Side-chain swaps in a minibinder against bacterial serine acetyltransferase

The chemical problem at this site on bacterial serine acetyltransferase was to cover a largely helical surface of aromatic and aliphatic side chains while also accommodating the arginines at its edge. Nonpolar groups gain from being shielded from water, whereas charged groups are costly to bury without a partner.

Target sequence: MARWMEMLRRDRGTEPAPAGDFVWLLVRRPEFRNLFYHRIGRDKRLGTKALLEIAKLFYRPLESLYIFTEDIGPGCFIQHGFSTGIGARRIGENFWVNQQVSIGYSGVDDCPTIGNNVSIKAGAIVIGDITIGDNAVVGAGAVVTKSVPPNCTVVGVPARVVKRDGADVREELG

Starting binder, 64 residues: SSREELEKFLIKVIAYLAVVFLADENGGEITPEQEQFLISLMNMAEVGSDEEARRAVEDYRASQ

Predicted complex (target, then binder):
């Protein structure tokens, strides 16, 4: 929730009121609705499913944003989100993803495992049975087909390490 | 009016779904801070009371 509230503060120029800003997110940000409905959809009770479908009639989700990953940790932030597909095996805490990102399969049961505090920037492609380590940053437009160690920033096609533990480097992935 | 009643109904739907959402984000638990947030949401809408918000949280917990 913190990143969602920070985004609202920047857009509105005022300190957020928690309840009002939650309603504002639902009304103004379709990409938040996708996350909202995704988490609720894990509840299989018929009453909840019925209420969920009622809400979707009035507050449509972003049509081009697909969340297939069931297990997503707290603090997920989807910035803009259009044309993004999220098909990891599991995602940790504080995941940050932009628009036009493809996270998914290269084959059967062949999808990434994503750690905590990972950021995946606009236009990135992350595919295969690989691990994206904690605190990793996948740069805009990067194509990642190999595991990324923790605390690394990767960029380019194919992706290579340009930062490790806060220091600038030039390293190939695995 | 029927429009006003529809809006009140939708706000209650959203408040309940917010309980489910926040609980899922916290591994199935509702914190005191989240309960206070839901009370504020219901009060802002003028459609519920503190008691309705607390009841919604209790109903969610009981259904787990």
């Amino acid at each position: 929730m913190a990143r969602w509230m920070e985004m609202l503060r920047r857009d509105r120029g005022t300190e957020p009121a928690p309840a009002g800003d939650f309603v504002w997110l639902l009304v103004r940000r379709p990409e938040f609705r996708n996350l909202f409905y995704h988490r609720i959809g894990r509840d299989k009770r018929l009453g909840t499913k019925a209420l969920l479908e009622i809400a979707k009639l009035f507050y449509r989700p972003l049509e081009s944003l697909y969340i297939f990953t069931e297990d997503i940790g707290p603090g997920c932030f989807i910035q803009h989100g259009f044309s993004t597909g999220i098909g990891a095996r599991r995602i940790g805490e504080n995941f940050w993803v932009n628009q036009q990102v493809s996270i998914g399969y290269s084959g059967v049961d062949d999808c990434p495992t994503i750690g905590n505090n990972v950021s995946i920037k606009a236009g990135a492609i992350v595919i295969g049975d690989i691990t994206i380590g904690d605190n990793a940053v996948v740069g805009a437009g990067a194509v990642v087909t190999k595991s990324v160690p923790p605390n690394c920033t990767v960029v380019g096609v194919p992706a290579r390490v340009v930062k490790r533990d806060g220091a600038d480097v030039r390293e190939e992935l695995g | 009016s029927s429009r006003e009643e529809l809006e009140k109904f939708l706000i209650k739907v959203i408040a309940y779904l917010a309980v489910v959402f926040l609980a899922d984000e916290n591994g199935g638990e509702i914190t005191p801070e989240q309960e206070q947030f839901l009370i504020s949401l219901m009060n802002m809408a003028e459609v519920g009371s503190d008691e309705e918000a607390r009841r919604a949280v209790e109903d969610y917990r009981a259904s787990q």

All structures and effects described here came from computational prediction, and no binding was measured.

The starting binder laid its first helix along the site, with additional contacts from its second and third helices. Each design was made from the baseline, meaning the best design up to that point, and compared with it. All swaps were in the binder.

The first design combined L6F and V13I in the first helix, where L6 had rested on target F58 and V13 on target L51. The pair was likely a wash for binding, and the baseline stood. F6 kept the contact with F58, and I13 reached target I54 as well as L51, but binder F9 lost its hold on I54. One nonpolar contact may simply have replaced another.

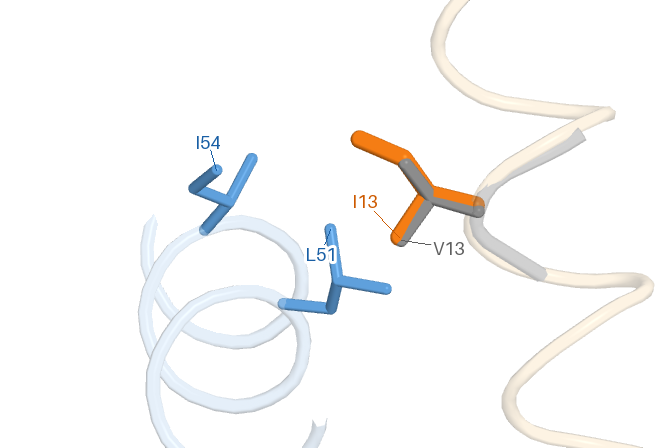
V13I beside target L51 and I54, with the old side chain in gray, the new one in orange and target residues in blue. Dashes in these pictures mark polar contacts in a single prediction; the text follows the consensus of the predictions, so the two can differ.

L17F and F21Y were made together in the middle of the same helix. L17 had sat among target F36, I40, L51 and L52, and F21 among target M1, F22, F32, L35, F36, R39 and I40. Predicted binding after these swaps was much weaker, and the model could not place the binder with confidence. A bulky ring at 17 or a hydroxyl at 21 could have disturbed this mostly nonpolar region, but the design did not separate the two.

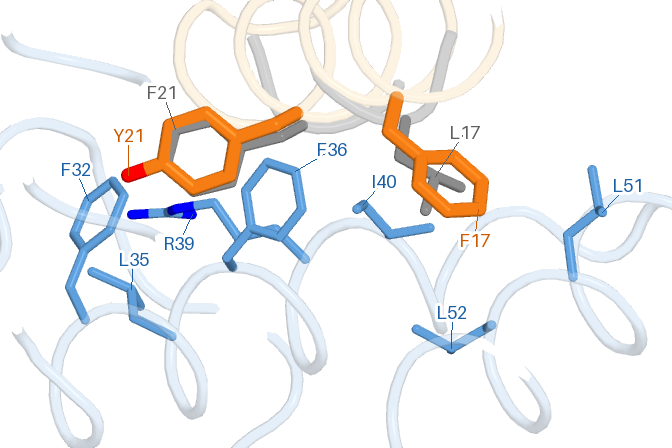
F21Y and L17F with target F32, L35, F36, R39, I40, L51 and L52.

A18V enlarged a first-helix alanine that lay against target F22. With this swap, the binder's computed affinity fell. No reliable pose emerged, so any explanation was tentative, but there may have been little room for more than a methyl group beside F22.

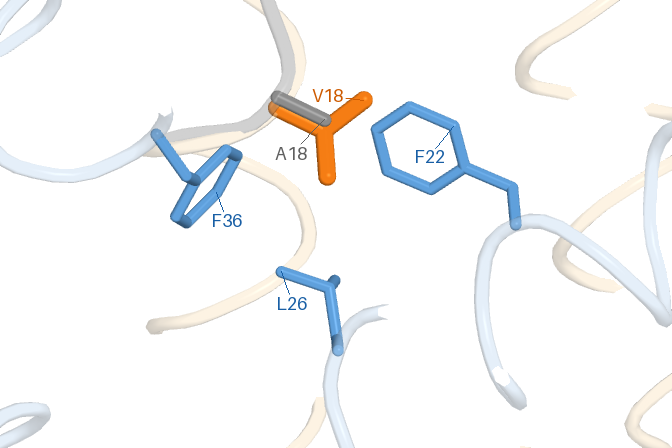
A18V near target F22, L26 and F36.

The next design paired A18G, at that same contact with target F22, with E25L. At the end of the first helix, E25 had formed a salt bridge with target R39, touched P74 and hydrogen-bonded to the backbone of G75. The predicted effect on the interaction was strongly unfavorable, and the bound arrangement was uncertain. Glycine removes the methyl group and tends to loosen a helix, while leucine can make neither of the glutamate's polar bonds. Either change could have been responsible.

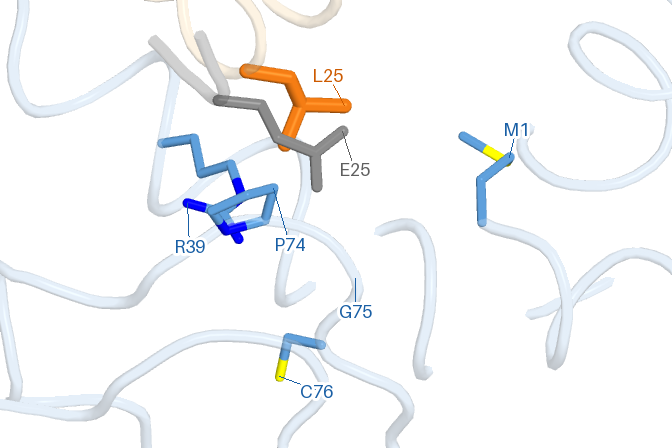
E25L near target M1, R39, P74, G75 and C76.

Y16Q in the first helix was combined with S40I in the second. Y16 had hydrogen-bonded to target R45 and T48 and lain against T48 and L51, while binder S40 only grazed target A19. The combination was likely neutral for binding and was not kept. Q16 retained only the L51 contact, and the new isoleucine settled against A19. Either the tyrosine's hydrogen bonds contributed little or the added packing offset their loss.

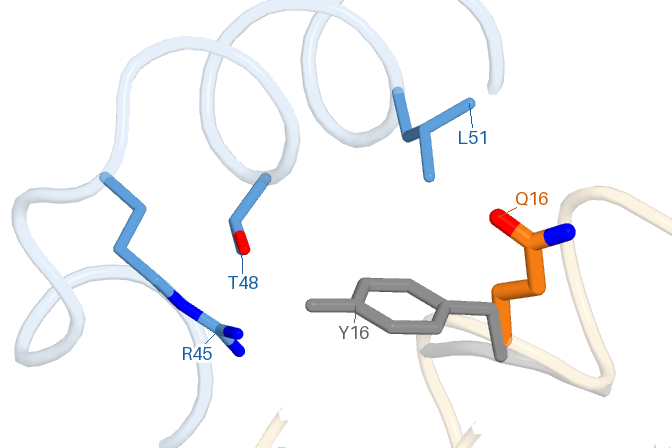
Y16Q with target R45, T48 and L51.

F21L replaced the binder ring that lay among target F22, F32, F36 and their neighbors. Modelled binding after this swap was far weaker, with no dependable placement of the binder. Leucine is also hydrophobic, so the result suggested that the pocket needed the size and flat shape of an aromatic ring.

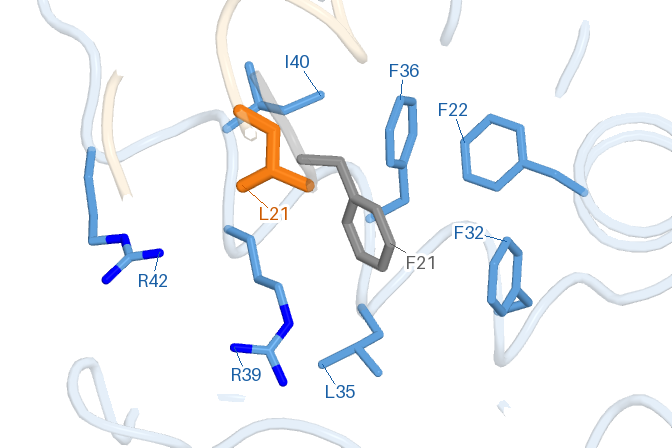
F21L amid target F22, F32, L35, F36, R39, I40 and R42.

A18L put a longer side chain in place of the alanine facing target F22. The change lowered the binder's predicted affinity. L18 still touched F22 but found no new partner. Since leucine suits helices well, crowding seemed a better explanation than helix preference for the losses with both valine and leucine.

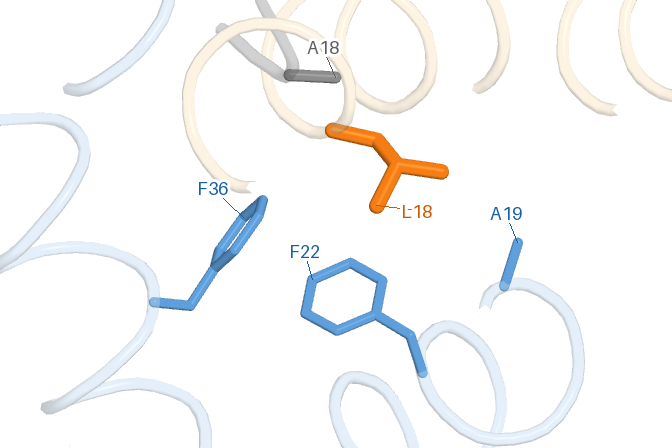
A18L beside target A19, F22 and F36.

L17I exchanged the leucine enclosed by target F36, I40, L51 and L52 for its isomer. The computed effect was highly unfavorable, and the model no longer gave a trustworthy complex. Isoleucine has the same volume but branches closer to the backbone, so this position probably depended on shape as well as hydrophobicity.

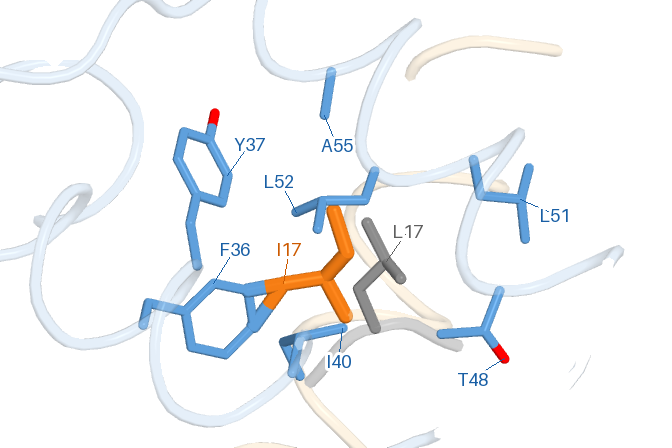
L17I among target F36, Y37, I40, T48, L51, L52 and A55.

V47P altered a binder loop residue that had no consistent contact with the target. It was likely an improvement in binding, and the design became the baseline. P47 also stayed clear of the target, and binder Y16 lost its packing on target T48, so the contacts did not explain the gain. Proline restricts the backbone and may have steadied the loop following the second helix.

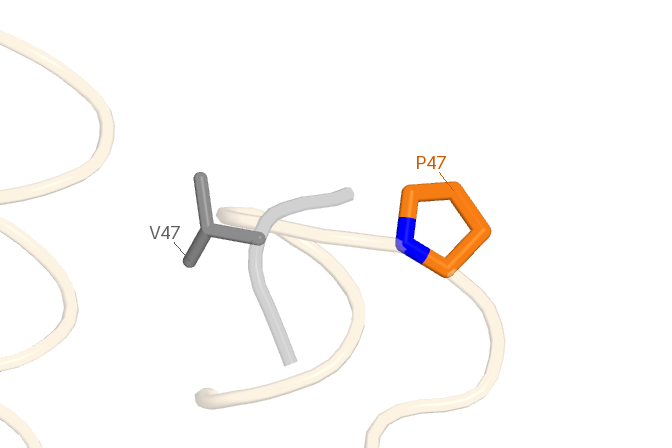
V47P, with the old binder laid onto the new pose and no target residue close enough to be drawn.

On this baseline, L6F was paired with I11L, both in the first helix. L6 had touched target F58, and I11 had no regular partner on the target. Binding after these swaps was predicted to be stronger, and both were carried forward. F6 stayed on F58, while L11 made a new contact with target V23. A slightly wider nonpolar interface was a plausible cause, although neither swap could be credited alone.

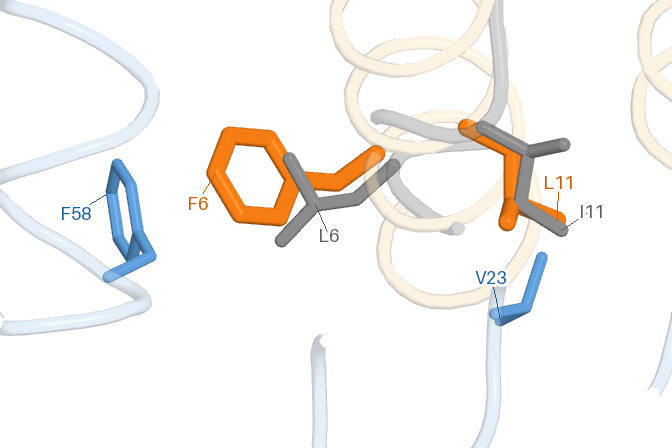
L6F and I11L with target V23 and F58.

M42F changed a second-helix methionine that made no lasting contact with the target. With it, the binder's computed affinity rose, and the design became the baseline. F42 did not engage the target either, although binder Y16 gained packing against target L51. The effect was presumably indirect, perhaps arising from firmer packing within the binder.

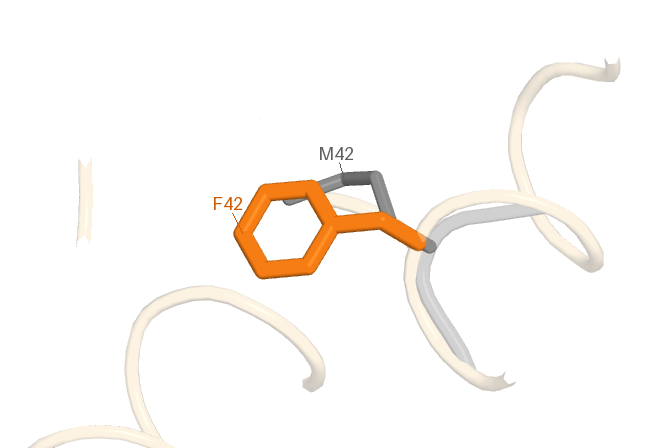
M42F, with no target residue close enough to be drawn.

F6L and L11I restored the starting residues at the positions touching target F58 and V23, leaving P47 and F42 in place. The prediction showed essentially no effect on binding, so the baseline kept F6 and L11. L6 still met F58, whereas I11 gave up V23. The earlier benefit of the pair therefore appeared modest, or less important once F42 was present.

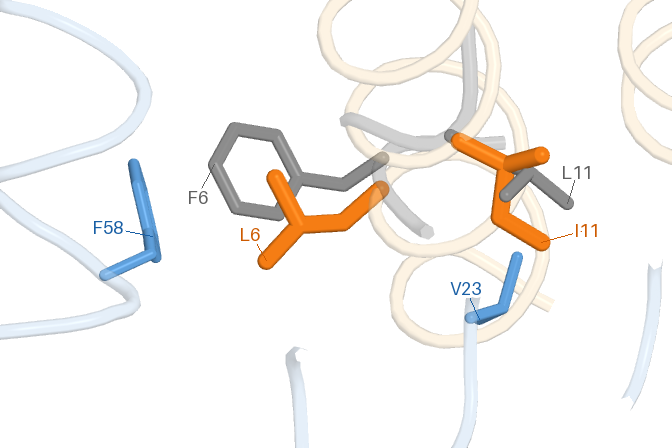
F6L and L11I with target V23 and F58.

E25K reversed the charge of the binder residue that paired with target R39, touched P74 and bonded to the backbone of G75. It was likely a major setback for binding. K25 only brushed R39 and P74, and both polar bonds were gone. Binder F21 also lost target M1 and L35, and binder F9 lost target I54. Loss of the carboxylate, compounded by repulsion from R39, probably unsettled the helix along its length. The earlier design containing E25L had lacked the same carboxylate.

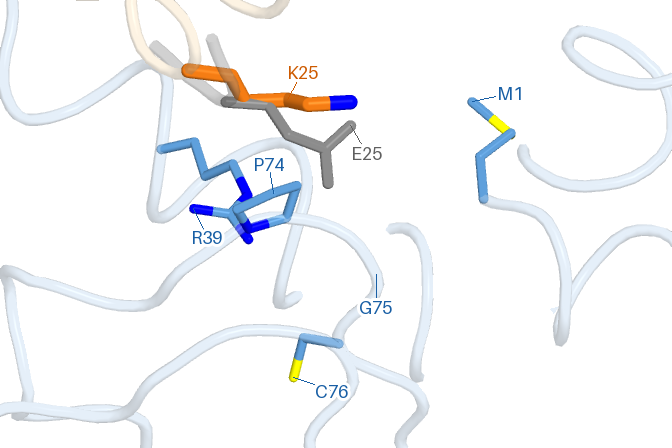
E25K near target M1, R39, P74, G75 and C76.

F21Y was then made alone, adding a hydroxyl to the ring in the pocket around target F22, F32 and F36. Predicted binding after the swap was about the same, and F21 was retained. Y21 kept target F22, F32, F36, R39 and I40 but not M1 or L35. Together with the F21L result, this suggested that the ring was the essential feature. It also pointed to L17F as the likelier cause of the earlier loss when the two were paired, although the baseline had since changed.

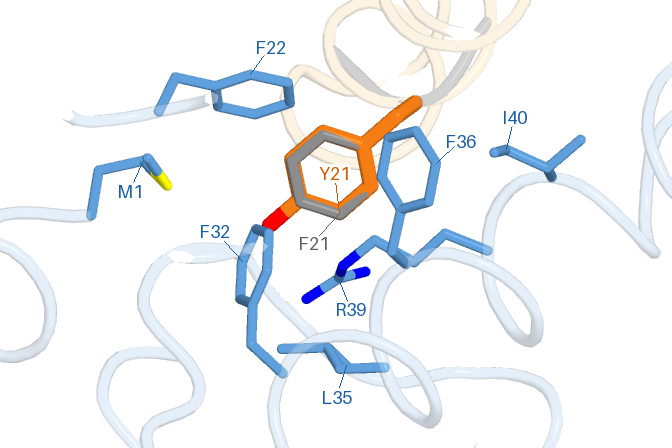
F21Y amid target M1, F22, F32, L35, F36, R39 and I40.

I14W and D24F introduced two aromatic residues into the first helix. I14 had contacted target L26 and Y59, and D24 had lain against target R39 and formed salt bridges with R39 and R42. With these swaps, the modelled affinity dropped. W14 added target V23 and V27 to the existing contacts. F24 lay against target R39, R42 and D43 without the salt bridges, and binder E25 lost its packing on R39. The extra surface apparently did not make up for the lost charge pairing, though the tryptophan could also have contributed.

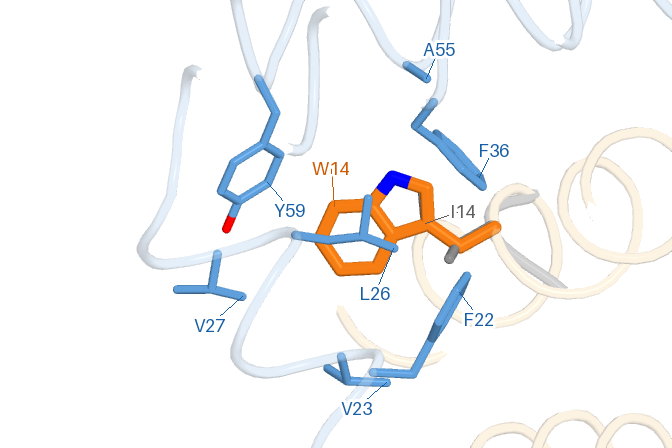
I14W with target F22, V23, L26, V27, F36, A55 and Y59.

I14W was also made by itself, replacing the isoleucine against target L26 and Y59. Its computed effect on binding was negligible, and the baseline was unchanged. W14 again reached target V23, L26, V27 and Y59, so the position had room for a large ring but gained nothing evident from it. This implicated D24F in the preceding loss.

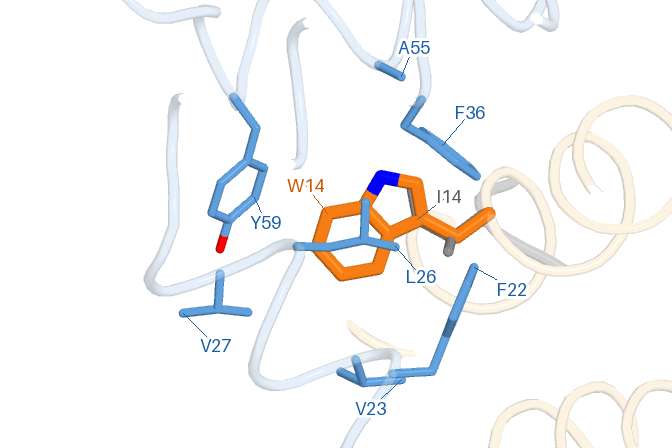
I14W as a single swap, near target V23, L26, V27 and Y59.

The best design overall was the baseline established by M42F, carrying L6F, I11L, M42F and V47P. It was predicted to bind far better than the starting binder, and its interface was modelled with confidence.

Final binder: SSREEFEKFLLKVIAYLAVVFLADENGGEITPEQEQFLISLFNMAEPGSDEEARRAVEDYRASQ

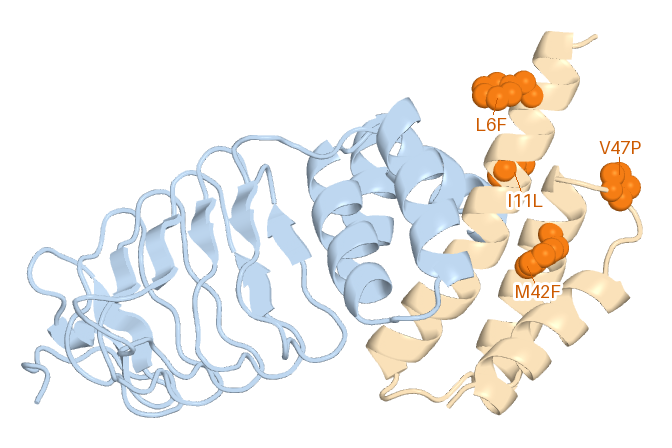
The final complex, with the target in pale blue, the binder in pale orange and side chains that differ from the start as orange spheres.

Overall, the predictions favored a first helix with a closely fitted nonpolar center and an acidic end. The center called for leucine at binder position 17, among target F36, I40, L51 and L52, alanine at 18 against target F22, and an aromatic ring, phenylalanine or tyrosine, at 21. The acidic end called for D24 and E25 facing target R39 and R42, with E25 also reaching the backbone of target G75. Binder F37, L41 and M44 covered target residues from P18 to V23, but were never varied.

Binder positions 6, 11, 13 and 14 accepted other nonpolar side chains, and position 16 accepted glutamine in the presence of S40I, although added contacts did not reliably improve predicted binding. Away from the interface, the predictions favored proline at 47 and phenylalanine at 42. They argued against isoleucine and probably phenylalanine at 17, larger residues at 18, loss of the ring at 21, and removal or reversal of the negative charges facing the target's arginines.